Biochemist: The site on this Roadblock/LAMTOR2 domain-containing protein sets an exposed strand edge beside a partly greasy helix. How can a minibinder satisfy those backbone groups while covering the neighbouring side chains?

The target is MTQFGGEIGLNPEDILRLEPEITYITNNSNIEAIALVTETGYQIAYAALPTYTVDSDALSGIASALLMTGKLTMNSVFQESLVEAIIRADNGYVVVTNAGRFVLVGAGRDIKNLMTTVKVFRIAAQRIESNFPVL

The starting binder is MFKIQFKLPDGRKLYIEKIKNKKGKDVWRVRIGKETETVESNPDDDDETLRKLIKKLLKKVEKQ

Structure prediction before any mutation:
Amino acid sequence: MTQFGGEIGLNPEDILRLEPEITYITNNSNIEAIALVTETGYQIAYAALPTYTVDSDALSGIASALLMTGKLTMNSVFQESLVEAIIRADNGYVVVTNAGRFVLVGAGRDIKNLMTTVKVFRIAAQRIESNFPVL
Amino acid sequence: MFKIQFKLPDGRKLYIEKIKNKKGKDVWRVRIGKETETVESNPDDDDETLRKLIKKLLKKVEKQ
């Protein structure tokens, strides 16, 4: 089927470039779910543990809003570009960052090594940006 | 083990997962709709093994 308008799935070569980064995150962090979304919140990739029961679309749908709010905050307060947004509770976290033309969002409950998880996330996001720069 | 999915341009989803076979060995399984492909996981070469498996599945689906 011919695609119209703005929402586009991944062609095979894009999948081959993205899968290793998702596996990198899952192998090197305690994250429980990951989504890769467009700027408008359209989910193009999703990975989760079997025990993660939260609706995948909920994670994807709020990712661009969180990132937009974080960008506005850093720009308004300090005139700085946002690197990532982190929302943390006692037993849960969400991390959102740009990954080139995409938004990368992840969620997990084990906060013990949150900053290590954020570093893994940032590395993966940088690698995705290298292959999928903003046009 | 994580279950991964990607959206394809035609709206279908590609699923990727690592499962155990009857012998207890790790196996990659990829699926689009009813079409499935599997291969034993090779830790030394998993990226290339999975790449080949995904390409094989996509070719199979395109011929339908």
């Amino acid at each position: 089927m011919t695609q119209f308008g703005g929402e586009i799935g991944l062609n095979p070569e894009d999948i081959l470039r993205l899968e290793p980064e998702i596996t990198y995150i899952t192998n090197n962090s305690n994250i429980e779910a990951i989504a890769l979304v467009t700027e408008t919140g359209y989910q193009i990739a999703y990975a989760a543990l079997p025990t993660y029961t939260v609706d995948s679309d909920a994670l994807s749908g709020i990712a661009s809003a969180l990132l937009m709010t974080g960008k506005l905050t850093m720009n308004s307060v300090f005139q700085e570009s946002l690197v990532e947004a982190i929302i943390r509770a006692d037993n849960g976290y969400v991390v959102v960052t740009n990954a080139g033309r995409f938004v990368l969002v992840g969620a997990g409950r084990d906060i013990k090594n949150l900053m290590t998880t954020v570093k893994v996330f940032r590395i993966a996001a940088q690698r995705i940006e290298s292959n999928f720069p903003v046009l | 083990m994580f279950k991964i999915q990607f959206k394809l341009p035609d709206g279908r989803k590609l699923y990727i997962e690592k499962i155990k076979n009857k012998k207890g060995k790790d196996v990659w399984r990829v699926r689009i709709g009813k079409e499935t492909e599997t291969v034993e996981s090779n830790p030394d070469d998993d990226d290339e093994t999975l790449r080949k498996l995904i390409k094989k599945l996509l070719k199979k689906v395109e011929k339908q």

Structural biologist: Its first strand pairs with that edge, and its helix leans against the target's helix. All structures and binding effects here are a model's plausible guesses, not measurements.

Biochemist: What happens with p.Lys7Glu and p.Leu14Trp in the binder?

Structural biologist: They are predicted to impair binding severely, leaving no reliable placement. Lys7, on the first strand, normally hydrogen-bonds to target Leu10, Gln43 and Ile44, while Leu14, on the second, touches target Ile15. Either charge reversal or added bulk could be responsible.

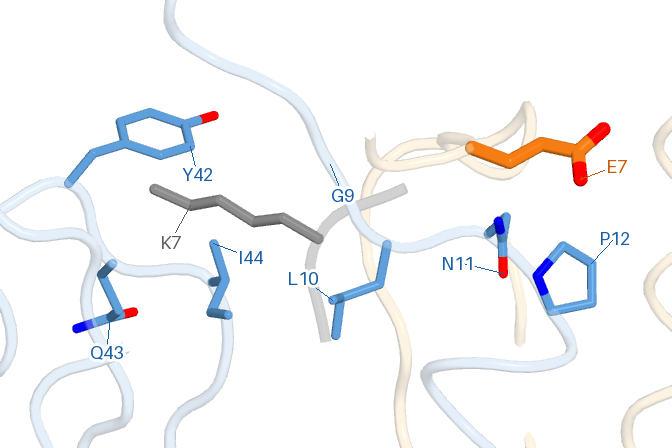
p.Lys7Glu overlaid on the earlier pose near target Tyr42, Gln43 and Ile44, with the old side chain gray, the new orange and target residues blue. Only one of the repeated predictions is pictured each time, with dashes for its possible hydrogen bonds; a bond that most other predictions lack is treated as absent in the text.

Biochemist: And p.Lys7Glu with p.Arg51Lys?

Structural biologist: Predicted binding is about unchanged, so the start remains the working design. Glu7 loses target Tyr42 and Gln43 but keeps the backbone bonds, which need no particular side chain. Lys51, on the helix, still meets target Leu16. That points to Trp14 as the earlier problem.

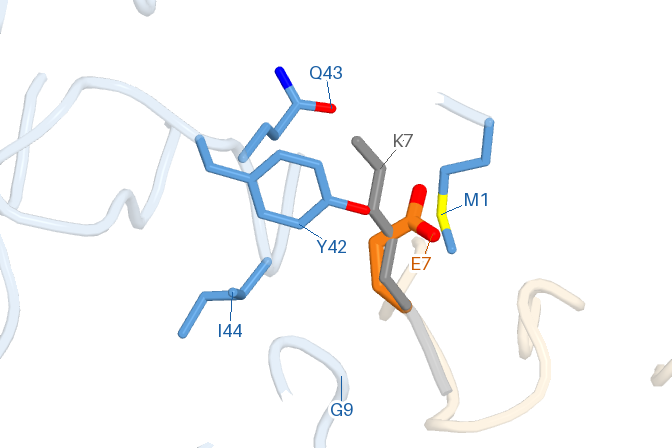
p.Lys7Glu beside target Tyr42, Gln43 and Ile44.

Biochemist: What about p.Phe6Ala with p.Leu58Phe?

Structural biologist: This variant is predicted to impair binding greatly, and no dependable complex emerges. Phe6 reaches from the first strand among target Leu10, Ile15, Leu18, Glu19, Ile22 and Ala45. Alanine would leave that largely hydrophobic pocket empty, though enlarging helix residue Leu58 against target Pro12 may also hurt.

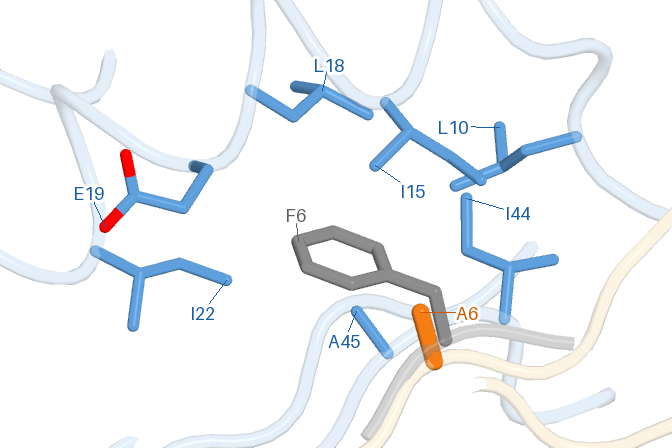
p.Phe6Ala overlaid on the earlier pose among target Leu10, Ile15, Leu18 and Ile22.

Biochemist: And p.Lys3Phe with p.Phe6Gly?

Structural biologist: Again the pair is predicted to impair binding drastically, with no trustworthy pose. Lys3 bonds to target Ala48 through its backbone, which phenylalanine could also do. Glycine both vacates the pocket and loosens a strand, making it the likelier cause.

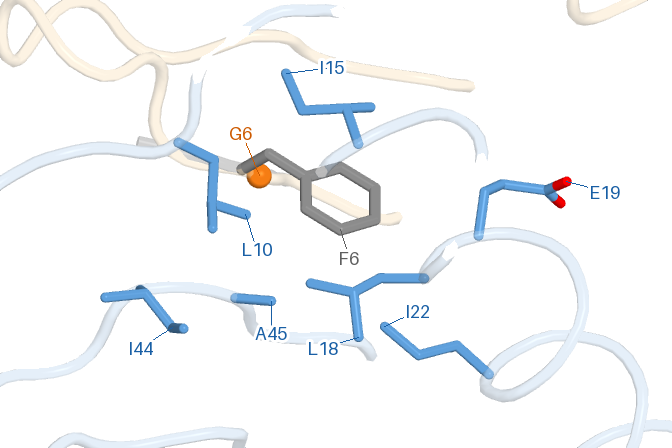
p.Phe6Gly overlaid on the earlier pose among target Leu10, Ile15, Ile22 and Ala45.

Biochemist: How do p.Lys7Ala and p.Leu50Phe fare?

Structural biologist: Binding is predicted to stay much the same, and neither is kept. Ala7 preserves the strand pairing, and Phe50, on the helix, contacts target Glu19 as leucine does. Binder Ile54 and Lys55 lose target Leu16 without an evident net cost.

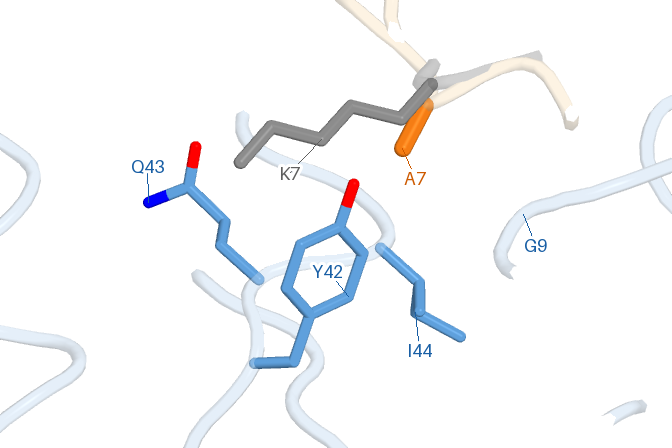
p.Lys7Ala near target Tyr42, Gln43 and Ile44.

Biochemist: What of p.Met1Asp with p.Phe2His?

Structural biologist: Together they are predicted to improve binding, and this becomes the working design. In the N-terminal loop, His2 retains phenylalanine's contacts with target Thr26, Ala47, Ala48 and Leu49, and trades nonpolar contact with Ile31 and Glu32 for a hydrogen bond to Ile31's backbone. A polar ring plausibly suits that spot. Asp1, like methionine, only grazes the target, but its share cannot be separated.

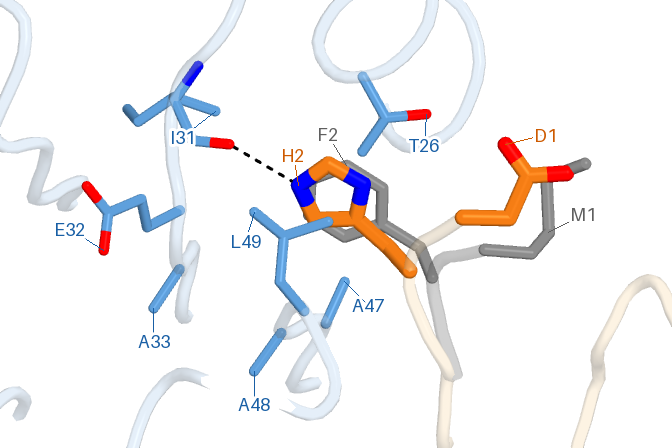
p.Phe2His and p.Met1Asp, with target Thr26, Ile31, Ala47 and Leu49.

Biochemist: Next, p.Leu14Val and p.Leu50Ile?

Structural biologist: They are predicted to impair binding and are dropped. The shorter Val14 scarcely reaches target Ile15. Ile50 still meets target Glu19, but binder Asp47 now lies near that same carboxylate, so repulsion may contribute.

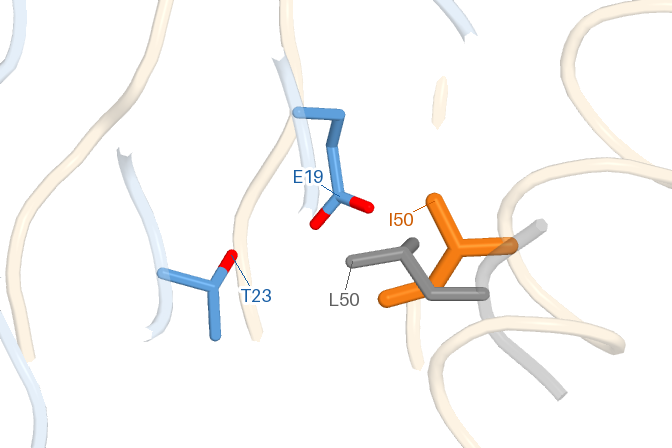
p.Leu50Ile near target Glu19 and Thr23.

Biochemist: And p.Lys7Leu with p.Leu8Tyr?

Structural biologist: This combination is predicted to improve binding, so both join the working design. Leu7 keeps the backbone bonds, giving up target Tyr42 and Gln43 to lie against Ile8, Gly9 and Ile44. Tyr8, like the leucine before it, makes only glancing contact, while binder Phe6 regains target Ile22, lost on adopting Asp1 and His2. Better hydrophobic coverage is a reasonable explanation.

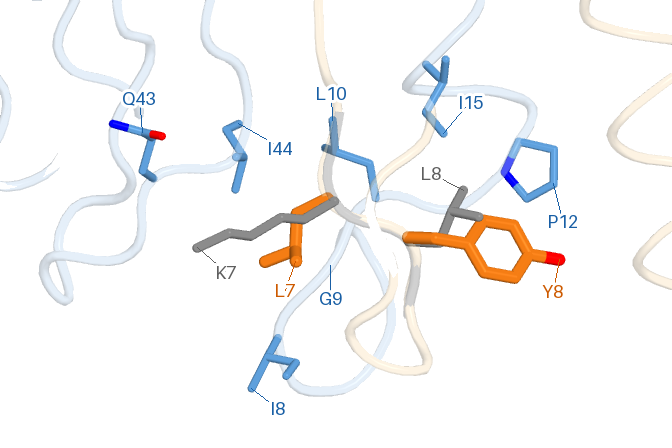
p.Lys7Leu and p.Leu8Tyr, with target Ile8, Gly9, Pro12 and Ile44.

Biochemist: What do p.Leu7Lys and p.Ile16Tyr do?

Structural biologist: They are predicted to impair binding sharply, with no credible docking. Leu7's nonpolar contacts are given up, but earlier designs accommodate lysine there. Ile16, on the second strand, only brushes target Glu19, so I suspect tyrosine crowds its surroundings, though the contacts cannot show that.

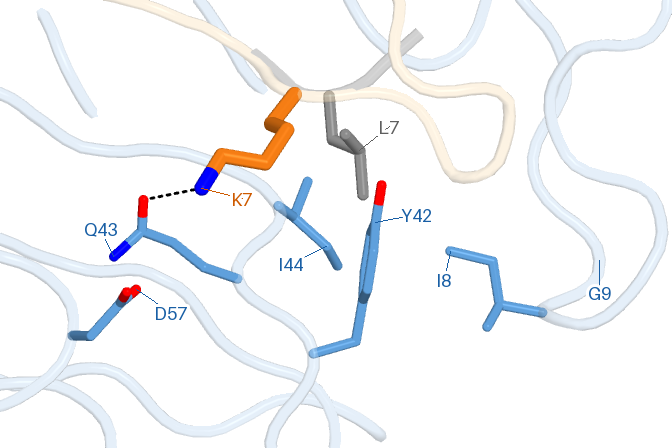
p.Leu7Lys near target Ile8, Gly9 and Ile44.

Biochemist: Then p.Pro9Lys with p.Arg51His?

Structural biologist: The variant is predicted to improve binding and is carried forward. In the loop after the first strand, Pro9 merely rests against target Leu10; Lys9 forms a backbone hydrogen bond with it and touches Asn11. Proline lacks an amide hydrogen, so replacing it plausibly extends the pairing. His51 retains target Leu16. Binder Tyr8 and Glu62 also settle against target Pro12, and Leu58 gains target Ile15. Neither mutation is tested alone.

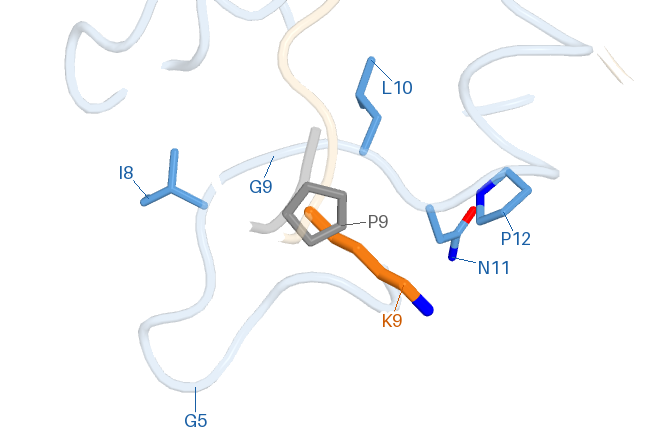
p.Pro9Lys beside target Leu10, Asn11 and Pro12.

Biochemist: How about p.His2Phe and p.Tyr8Leu?

Structural biologist: These reversions are predicted to impair binding, so His2 and Tyr8 stay. Phe2 recovers broader nonpolar contact but cannot make the side-chain bond to target Ile31. Leu8 meets target Ile15 instead of Pro12, which binder Glu62 also loses. Either loss could matter.

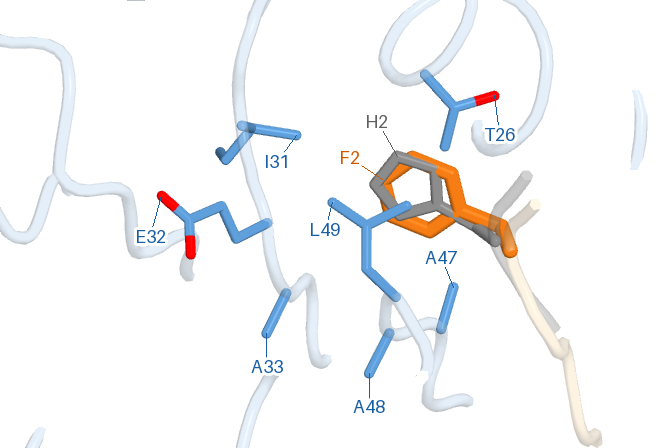
p.His2Phe among target Thr26, Ile31, Glu32 and Leu49.

Biochemist: And p.His51Tyr with p.Ile54Trp?

Structural biologist: They are predicted to impair binding substantially and are set aside. Both helix positions still touch target Leu16, but Trp54 exchanges target Glu19 for Ile15. Larger rings may fit poorly between the helices, although that modest contact change hardly explains so large an effect.

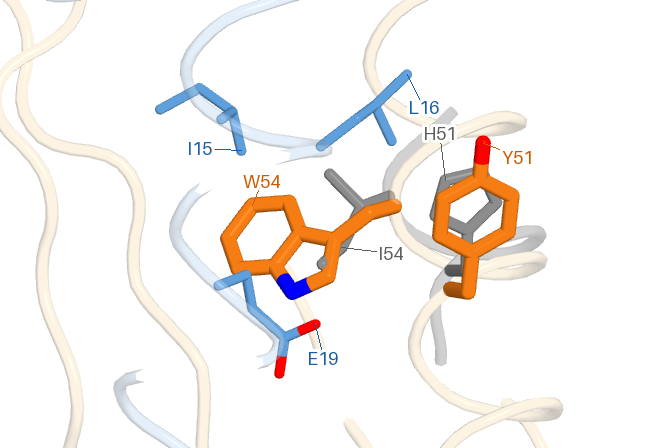
p.Ile54Trp and p.His51Tyr facing target Ile15, Leu16 and Glu19.

Biochemist: What about p.Phe6Tyr and p.Leu58Met?

Structural biologist: This pair is predicted to impair binding, leaving the working design as it is. Tyr6 occupies the pocket but loses target Leu18, perhaps because a hydroxyl is unwelcome among hydrocarbon side chains. Met58 keeps target Pro12 but lets go of Ile15.

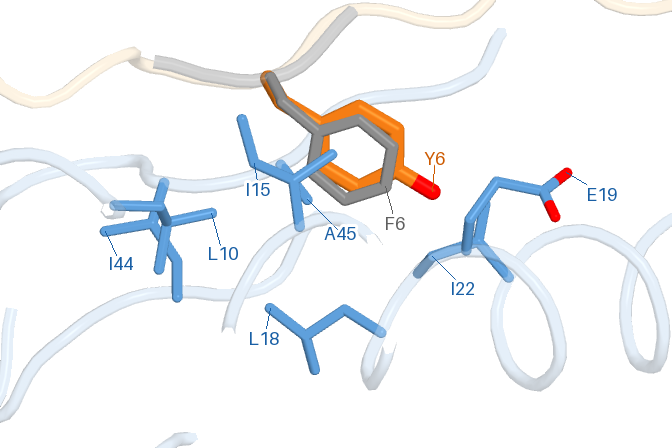
p.Phe6Tyr among target Leu10, Ile15, Leu18 and Ile22.

Biochemist: And p.Ile54Phe with p.Leu58Val?

Structural biologist: They are predicted to impair binding heavily and are rejected. The binder shifts: Phe54 leaves target Glu19 and takes up Pro12 and Ile15, which Val58 abandons for target Gln3. Binder Lys3 loses its backbone bond to target Ala48, and Phe6 loses target Leu10. Reshaping the helix face apparently disturbs the strand too.

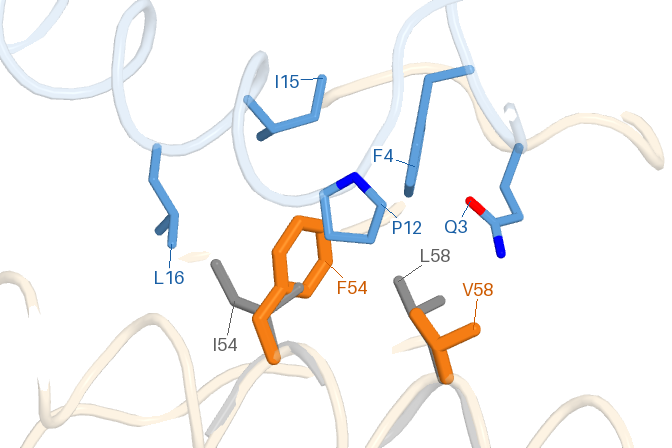
p.Ile54Phe and p.Leu58Val, with the old binder overlaid on the new pose near target Gln3, Pro12, Ile15 and Leu16.

Biochemist: What happens with p.Lys3Ile and p.Leu58Ile?

Structural biologist: The variant is predicted to impair binding and is not adopted. Ile3 maintains the backbone bond to target Ala48. Ile58 loses target Ile15, and binder Glu62 loses target Pro12. Leucine's shape may span that patch better, though Ile3 cannot be excluded as a cause.

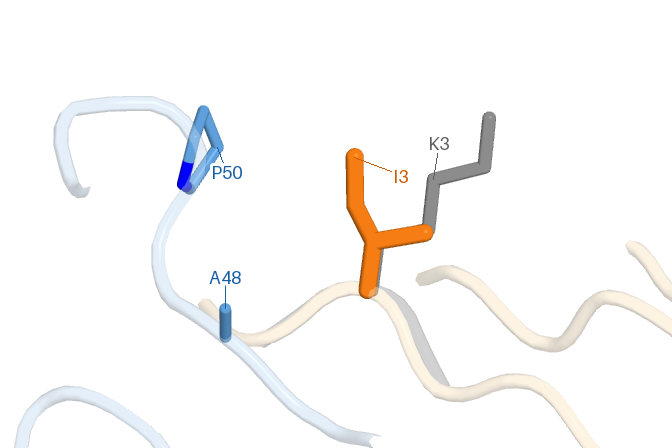
p.Lys3Ile beside target Ala48 and Pro50.

Biochemist: And p.Asp1Trp with p.Ile54Met?

Structural biologist: These are predicted to impair binding and are discarded. Trp1 stays as peripheral as aspartate. Where Ile54 sits firmly against target Leu16 and Glu19, Met54 only skims Ile15 and Leu16, suggesting that a flexible chain fills this space less well.

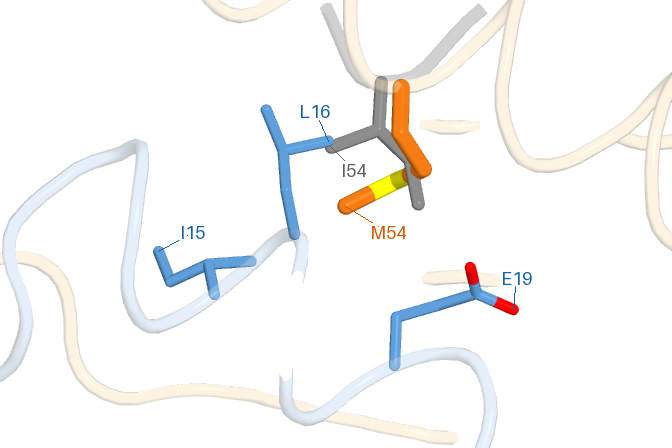
p.Ile54Met near target Ile15, Leu16 and Glu19.

Biochemist: Which design comes out best overall?

Structural biologist: The one combining p.Met1Asp, p.Phe2His, p.Lys7Leu, p.Leu8Tyr, p.Pro9Lys and p.Arg51His. It is predicted to bind far better than the start, with a confidently modelled interface.

Its sequence is DHKIQFLYKDGRKLYIEKIKNKKGKDVWRVRIGKETETVESNPDDDDETLHKLIKKLLKKVEKQ

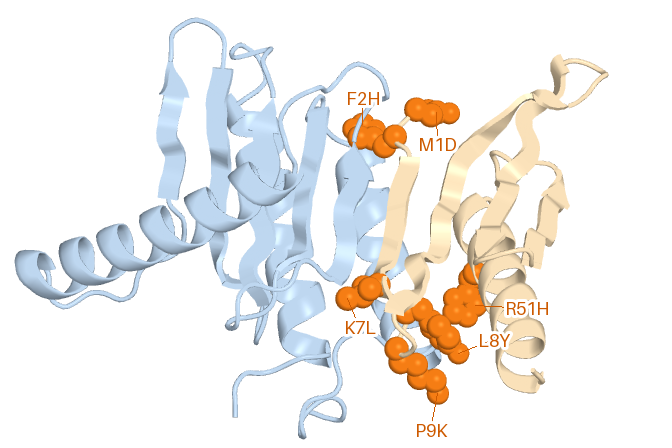
The final complex, with the target pale blue, the binder pale orange and side chains differing from the start as orange spheres.

Biochemist: So what does this target want?

Structural biologist: The predictions favor a binder strand whose backbone at positions 3, 5 and 7 pairs with target Ala48, Tyr46, Ile44 and Leu10, followed by a non-proline residue at 9 that also bonds to Leu10. They favor Phe6 in the hydrophobic pocket, Ile4 against target Ile22, a hydrogen-bonding ring at 2 and Tyr8 by target Pro12. Position 7 tolerates varied side chains, with leucine in the best design. On the binder's helix, medium-sized branched Ile54 and Leu58 cover target Pro12, Ile15, Leu16 and Glu19.

They disfavor shrinking Phe6 or adding a hydroxyl, placing large rings at binder positions 14, 16 or 54, and replacing Leu58. Because the mutations come in pairs, each single-residue preference remains an inference.